Swaps in an antibody Fv against a tRNA methyltransferase

The target was a tRNA methyltransferase from a Nitrospinota bacterium, or possibly one domain of it: MEPDKTLDLLGEICPMTWVRTKLALEEMKPGEVLEVWLDEGEPSESVPISAQAERIQHVSSRPGEKGGVAVLLQKPKSDLP

The starting Fv, numbered sequentially along each of VH and VL, was: VH: EVQLVQSGAEVKKPGESLKISCKGSGYDIRYDWIGWVRQMPGEGLEWLGIIDPYVSFTKYSPSFQGQVTISVDKSINTAYLHWSSLKASDTAMYFCARHNNLIKTKRKKIGETDPWGQGTLVTVSS VL: EIQMTQSPSTLSASVGDRVTITCRASQSVGYRVAWYQQKPGKAPKLLIYKASNLASGVPSRFSASGSGTEFTLTISGLQPDDFATYYCQQSYGGSWAFGQGTKVEIK

Predicted starting complex, target first:
């Protein structure tokens, strides 16, 4: 799945990782995919949890090409009038 | 154009208060961190602190903790650096700067820019 | 607090030279390092972001590399416009720190 946007949050700490992720999602269209680069551990674990609590789908987590974890999140598809 | 536009130069006396501004133009400042940087005459760059404008979270350099206040007014897209009581040693050039976390977007290539304000010269003398 | 140690402090060079400036972080900052050029009376100008990415509008003679604790900026084929002061900056963990600066002067 090709992301529509990629954020680099390596070296950032909670809750700022979620704050930045949430702001990026707010500017995205329904169904779009955000890739977020996060440190291993708490950031890469808590961001997907926070996203799912706000109905954002956690698509996958994979090893990041620059370290850490690449987390894919998908904004809900809400194209109904 | 994404820009940070700072308020004009200030000449003040010790003990006076001062608030200088950094206004975002061409983008909403909520989406990126804003940092403040001091440059004393003939010297290098010193970080004062950073603010997340969305939640008003601030982090200060230990060297400047308690000496300045960083704030934001989101309704006018503006960040501030504030002294309650200026000292002669506060004479310096002050910059605001943005850091962007966006690496790429599928729809168009946005060249990475982390604009700096043009600087505000603050002179504090008796 | 993470410290950035930049070297050299001053560098004398001629047009056409290859110059290299280094920064060392006191602890790992991953790749969260930027490089700036500053001329007297002007704001710093971004050259390199995220350790190795050339900023928009910056000539290809500028390049940079590094990760973790060691970072370099290289200018290949120095031009008259390149005589300026250069700074590295780390931005890991929500704090910033600048190197002391490197003044590149005409030999």
């Amino acid at each position: 799945m090709e992301p529509d946007k990629t954020l680099d949050l390596l070296g950032e700490i909670c809750p700022m990782t979620w704050v930045r992720t949430k702001l990026a999602l707010e500017e995205m269209k329904p169904g779009e995919v955000l890739e977020v680069w996060l440190d291993e551990g708490e950031p890469s674990e808590s961001v997907p949890i926070s996203a799912q609590a706000e109905r954002i789908q956690h698509v996958s987590s994979r090893p990041g090409e620059k370290g850490g974890v690449a987390v894919l999140l998908q904004k809900p598809k809400s194209d109904l009038p | 154009e994404v820009q940070l536009v700072q308020s004009g130069a200030e000449v003040k006396k010790p003990g006076e208060s001062l608030k200088i501004s950094c206004k975002g133009s061409g983008y909403d400042i909520r989406y990126d961190w804003i940092g403040w940087v001091r440059q004393m005459p003939g010297e290098g760059l010193e970080w004062l602190g950073i603010i997340d404008p969305y939640v008003s979270f601030t982090k200060y350099s230990p060297s400047f903790q308690g000496q300045v206040t960083i704030s934001v007014d989101k309704s006018i897209n503006t960040a501030y650096l504030h002294w309650s009581s200026l000292k002669a040693s506060d004479t310096a050039m002050y910059f605001c700067a943005r850091h962007n976390n966006l690496i790429k977007t599928k729809r168009k290539k946005i060249g990475e820019t982390d604009p700096w304000g043009q600087g505000t010269l603050v002179t504090v003398s008796s | 607090e993470i410290q950035m140690t930049q070297s050299p402090s001053t560098l004398s060079a001629s047009v056409g030279d290859r110059v290299t400036i280094t920064c060392r972080a006191s602890q790992s900052v991953g790749y969260r390092v930027a490089w700036y050029q500053q001329k007297p009376g002007k704001a710093p100008k971004l050259l390199i972001y995220k350790a190795s990415n050339l900023a928009s509008g910056v000539p290809s003679r500028f390049s940079a590399s590094g990760s973790g604790t060691e970072f370099t900026l290289t200018i290949s084929g120095l031009q008259p416009d390149d005589f300026a002061t250069y700074y590295c900056q780390q931005s890991y963990g929500g704090s910033w720190a600048f190197g002391q600066g490197t003044k590149v002067e005409i030999k």

All structures here were computer models, and the effects on binding were predicted from them rather than measured.

The first variant, VH D32Q, came out level with the starting design in the prediction. In CDR-H1, the aspartate had only grazed target R20, whereas the glutamine made a backbone hydrogen bond to it. VH R30 also gained a salt bridge with target E27, while VH Y54 lost its packing against target V19. These changes may have offset one another, and the starting design remained the current lead.

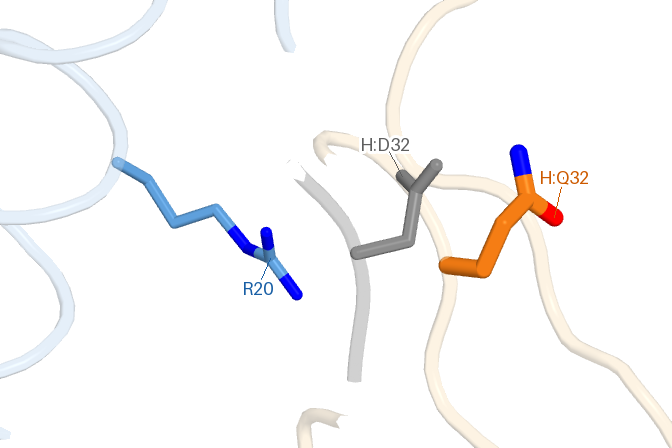
VH D32Q beside target R20, with the old side chain in gray, the new one in orange and the target in blue. Here and below, any dashes link polar atoms that lie close in one sampled model; some don't hold up in repeat predictions, and the text doesn't count them.

VH N101H + VL R32K was predicted to leave binding about the same. In CDR-H3, histidine kept the asparagine's contacts with target D8 and L9 and added a hydrogen bond to target E12. In CDR-L1, lysine kept the arginine's salt bridge with target D8 but not the one with E12, and VL G93 lost its backbone bond to target G11. With contacts traded for no net benefit, neither swap was kept.

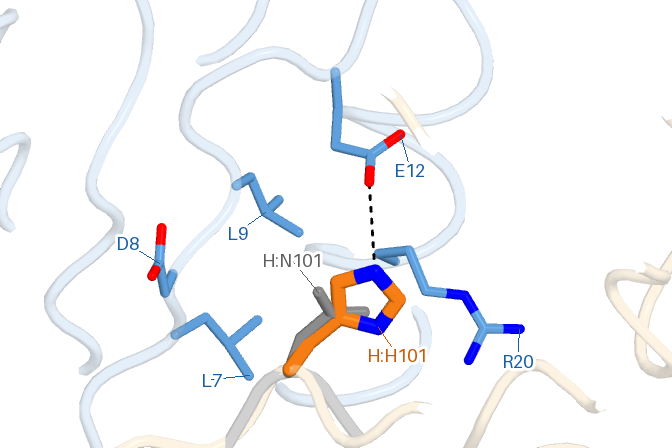
VH N101H among target L7, D8, L9, E12 and R20.

VL Y31A made little difference to predicted binding. This CDR-L1 tyrosine had hydrogen-bonded to target D8 and rested against target D8, L10, W37 and K66, whereas alanine made no lasting contact. The contacts do not explain why the loss was tolerated, a reminder that a well-connected residue can be dispensable. The current lead kept its tyrosine.

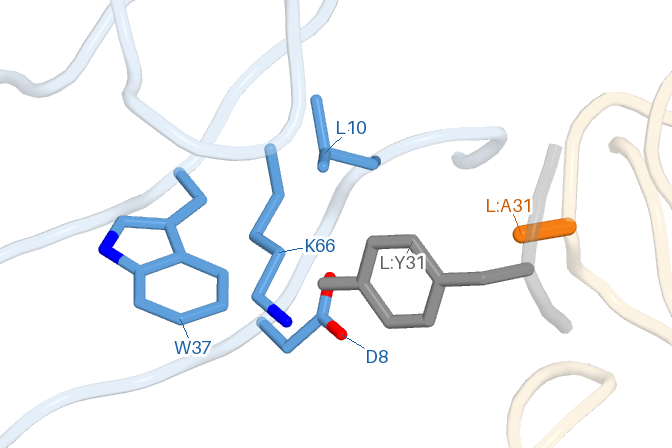
VL Y31A with target D8, L10, W37 and K66.

VH Y31I + VL G94T came out behind in the prediction. The CDR-H1 tyrosine had lain against L23 and E27 on the target's helix and hydrogen-bonded to E27, which an isoleucine side chain cannot do. The CDR-L3 glycine had sat at the edge of target G11 and E12, where threonine might crowd the loop. The variant could not be placed reliably on the target, so either swap may have been responsible.

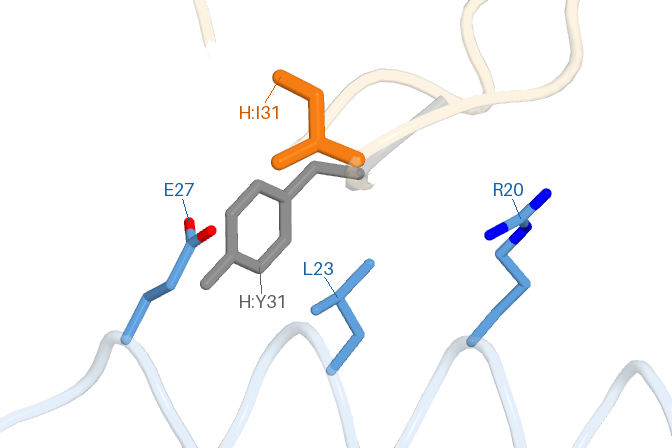
VH Y31I near target R20, L23 and E27.

VH Y54W + VL Y31K was predicted to impair binding severely. VH Y54, in CDR-H2, had covered the hydrophobic target residues V19 and L23, where tryptophan may have been too bulky. The VL swap put a positive charge at a position that had touched target K66. Both explanations are tentative, since no dependable model of the complex emerged.

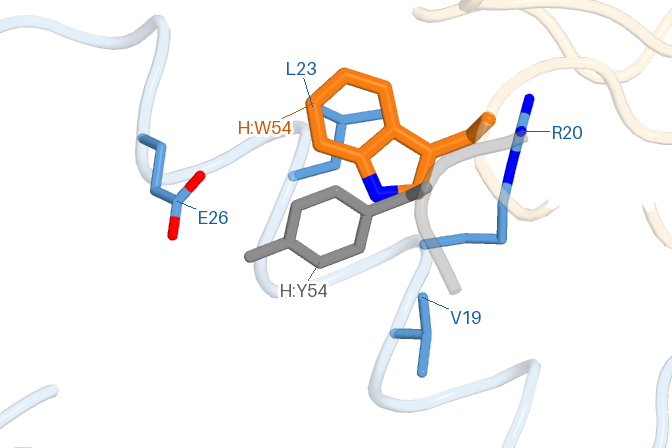
VH Y54W beside target V19, R20, L23 and E26.

On its own, VH Y54M was predicted to diminish binding. Methionine is hydrophobic, but it is flexible and lacks the flat ring that had met target V19 and L23. Its own contacts could not be established. Hydrophobic character alone therefore seemed insufficient here, and tyrosine's shape or hydroxyl may have mattered.

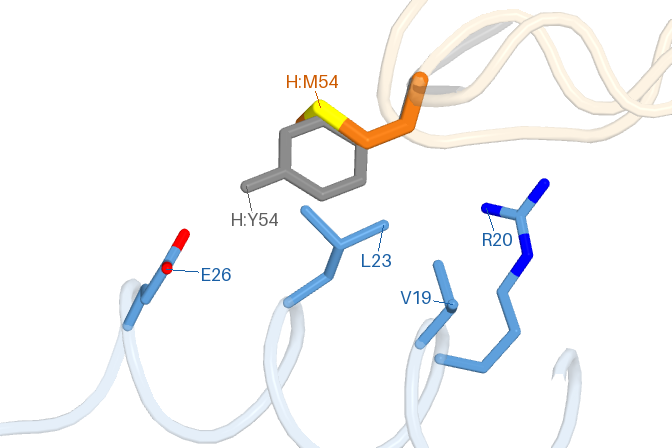
VH Y54M with target V19, R20, L23 and E26.

VL Y31L + VL N53S fell behind the current lead in the prediction. Leucine removed the hydroxyl that had bonded to target D8, while VL N53, in CDR-L2, had no stable contact to lose. The variant's position on the target was uncertain. Because alanine had been tolerated at VL 31, leucine's shape or an indirect effect of the serine was a likelier cause than the missing tyrosine.

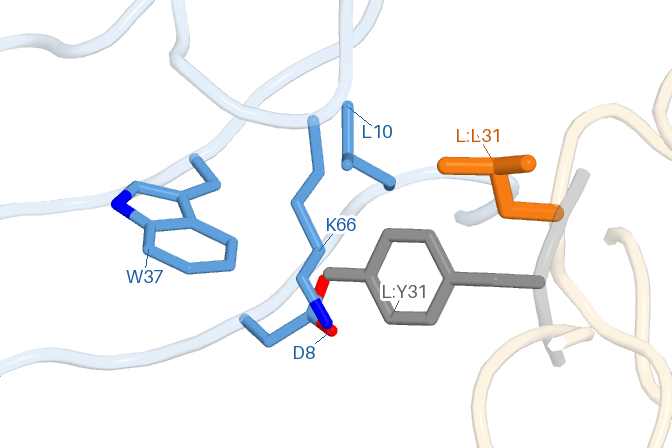
VL Y31L near target D8, L10, W37 and K66.

VH R30K + VH N101D was predicted to improve binding and became the current lead. In CDR-H1, lysine gave up the arginine's backbone hydrogen bond to target R20 and only skimmed the helix. The aspartate kept the backbone bond to target D8 and extended its packing from target L9 to L7, though it sat near the like charge of target E12. VH Y54 lost contact with target V19. The extra packing may have helped, but these mixed changes do not clearly explain the gain or assign it to either swap.

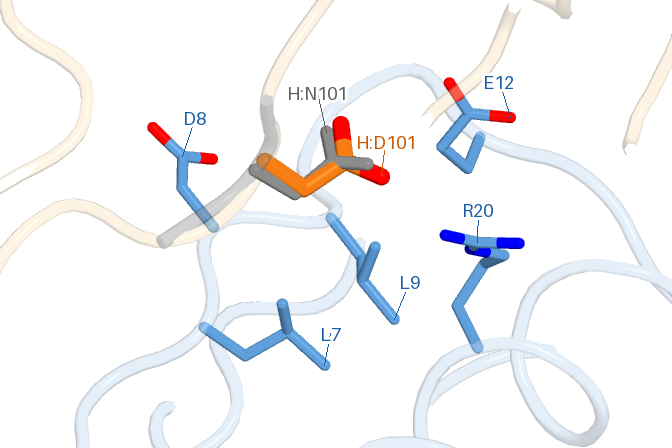
VH N101D among target L7, D8, L9, E12 and R20.

Adding VH D52E + VH K104F boosted predicted binding, and both swaps were carried forward. In CDR-H2, the longer glutamate preserved the aspartate's packing against target M16 and R20 and its salt bridge with R20. VH D32 now formed a salt bridge with that arginine too. In CDR-H3, phenylalanine kept the lysine's backbone bond to target T6. Better charge pairing or a less positive CDR-H3 could have contributed, but the swaps were not tested separately.

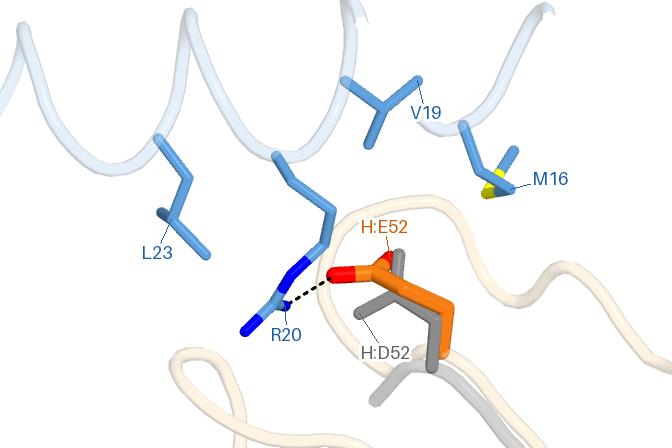
VH D52E beside target M16, V19, R20 and L23.

VH D32T + VL R32F came out far behind in the prediction. Each swap removed a charged partner: VH D32 had paired with target R20, and VL R32 had paired with target E12 while hydrogen-bonding to the backbone of target L10. No trustworthy bound arrangement was found. Losing both salt bridges is a plausible cause, although the share of each is unknown.

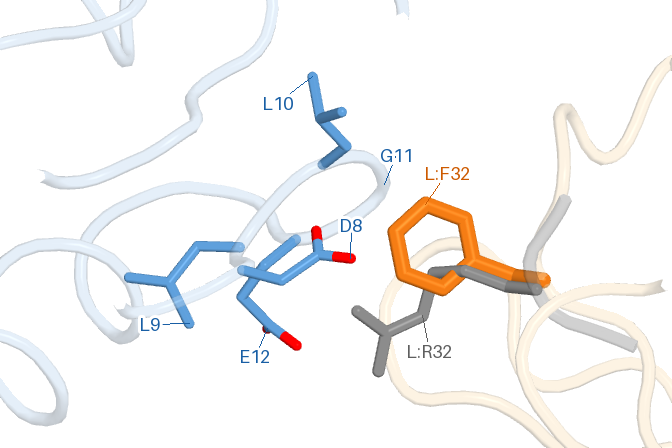
VL R32F, with the variant laid onto the earlier design's pose, near target D8, L9, L10, G11 and E12.

The single swap VH E52I was predicted to diminish binding sharply. Isoleucine still touched target M16 and reached target V19, but the salt bridge and packing with target R20 disappeared. VH Y31 also lost its hydrogen bond to target E27, and VH V55 its contact with target V19. Despite the hydrophobic neighbors, this position appeared to need an acid facing the arginine.

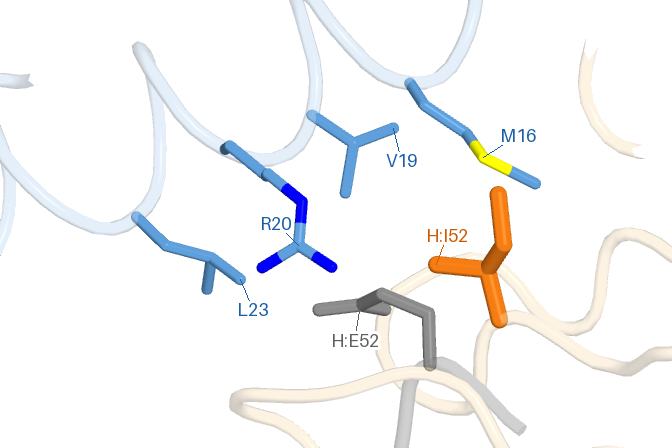
VH E52I with target M16, V19, R20 and L23.

With VH K30Q + VL Y31V, predicted binding was greatly impaired. VH K30 had only brushed target R20 and L23, while VL Y31 had bonded to target D8 and lain against target L10 and K66. The variant could not be positioned with confidence. Valine's branching next to the backbone might have disturbed CDR-L1, but given the earlier tolerance of alanine, the old contacts do not explain so large a drop.

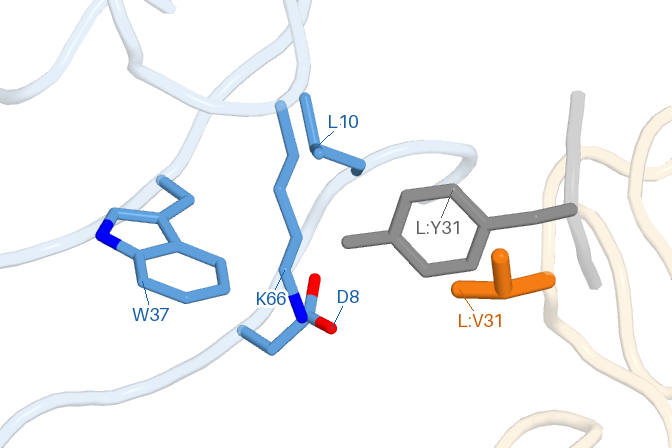
VL Y31V near target D8, L10, W37 and K66.

VH L102F + VL Y31I came out behind in the prediction. In CDR-H3, phenylalanine settled against target K5, L7 and A24, where leucine had made only glancing contact, and its neighbors gained backbone bonds to target T6 and D8. The isoleucine touched target W37 and K66 but lacked the tyrosine's bond to D8. Hydrogen bonds from VH Y31, VH Y54 and VL R32 to target E27, E26 and L10, respectively, were also lost. Local gains seemed outweighed by losses across the interface.

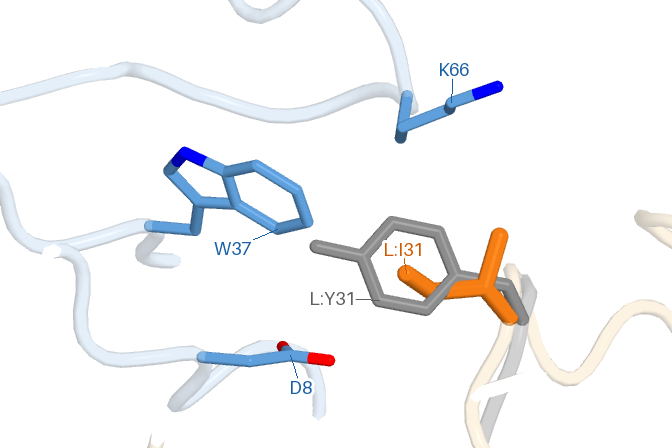
VL Y31I, with the old binder laid onto the new pose, beside target D8, W37 and K66.

VH N100Q came out ahead in the prediction and became the current lead. Neither the asparagine nor the glutamine at this CDR-H3 position made a persistent contact with the target, so the contacts offer no explanation. The longer side chain may have influenced how the loop sat.

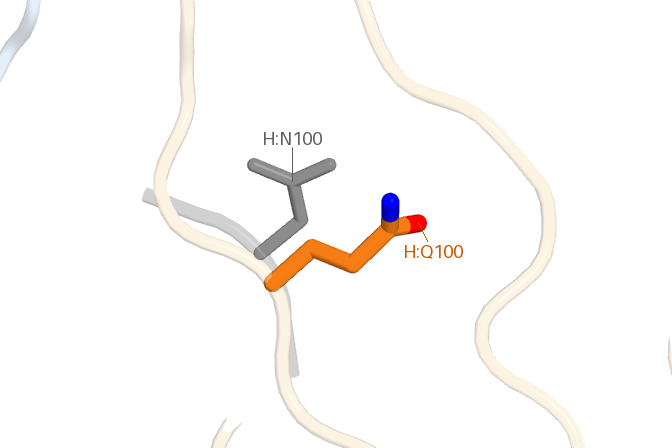
VH N100Q, with no target residue close enough to be drawn.

VH I110K left predicted binding essentially unchanged and was not kept. Neither residue engaged the target steadily from this part of CDR-H3, which may be why exchanging a hydrophobic side chain for a charged one mattered so little.

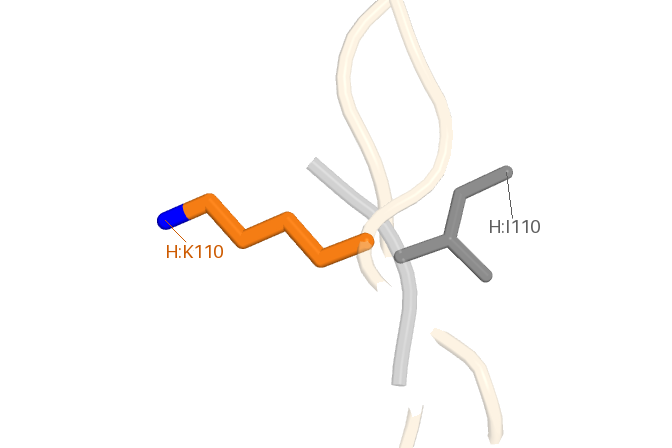
VH I110K, with no target residue near enough to appear.

VH D101W + VL Y31I was predicted to impair binding heavily. In the current lead, the aspartate nestled against target L7, L9 and R20 and formed a salt bridge with R20. Tryptophan managed only a faint contact with target L7, and the isoleucine had no stable contact, though VH Y54 regained target V19. Replacing a small acid with a large neutral ring probably hurt, but VL Y31I had appeared in another variant that fell behind and may have shared the blame.

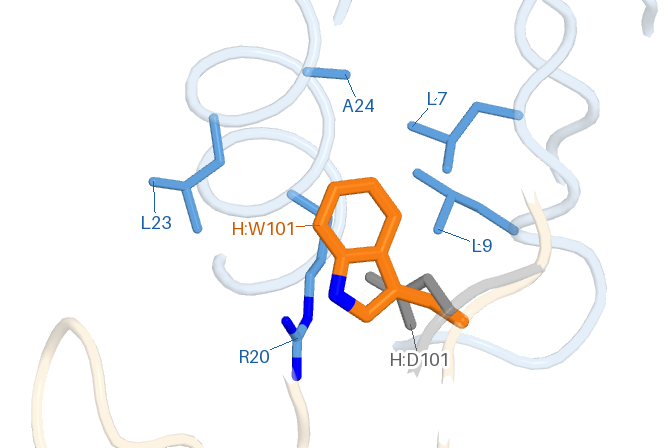
VH D101W among target L7, L9, R20, L23 and A24.

The best design overall carried VH R30K + VH D52E + VH N100Q + VH N101D + VH K104F, with VL unchanged, and came out far ahead of the start in the prediction, with a confidently modelled interface: VH: EVQLVQSGAEVKKPGESLKISCKGSGYDIKYDWIGWVRQMPGEGLEWLGIIEPYVSFTKYSPSFQGQVTISVDKSINTAYLHWSSLKASDTAMYFCARHQDLIFTKRKKIGETDPWGQGTLVTVSS VL: EIQMTQSPSTLSASVGDRVTITCRASQSVGYRVAWYQQKPGKAPKLLIYKASNLASGVPSRFSASGSGTEFTLTISGLQPDDFATYYCQQSYGGSWAFGQGTKVEIK

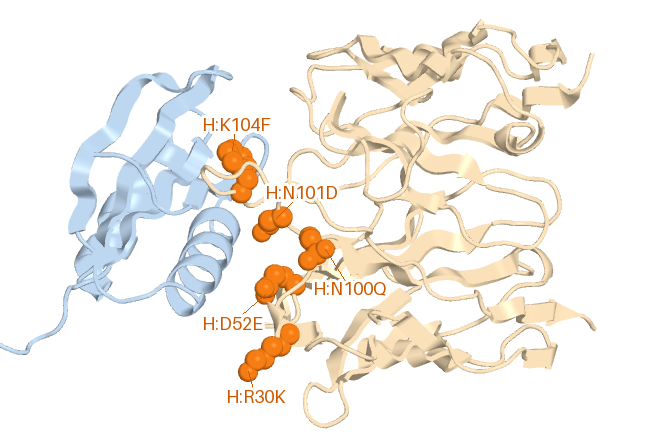
The whole final complex, with the target in pale blue, the binder in pale orange and the side chains that differ from the start as orange spheres.

Taken together, the predictions favored a binder that surrounded target R20 with acids, at VH 32, 52 and 101. The evidence was cleanest at VH 52, whereas VH 32 had tolerated glutamine before its salt bridge formed. Around these charges, aromatic and hydrophobic side chains covered the target's helix: VH W33, V55 and F57 met target M16, and VH Y31 and Y54 met target L23. CDR-H3 paired with the target's strand through the backbone, with VH L102 and F104 bonding to target D8 and T6, and F104 also resting against target W37. Glutamine was preferred to asparagine at VH 100 without any steady contact.

On the VL side, the favored design kept positive charges at VL 32 and 50, facing target E12 and D8, while VL Y92 and G93 held the target's loop at G11. Tyrosine was the safest choice at VL 31: alanine was tolerated in the starting design, but every variant with lysine, leucine, valine or isoleucine there fell behind, always alongside another swap. The predictions argued against isoleucine at VH 52 and methionine at VH 54. Less directly, through paired swaps, they also argued against tryptophan at VH 54 or 101, isoleucine at VH 31, and removing the charges at VH 32 and VL 32 together.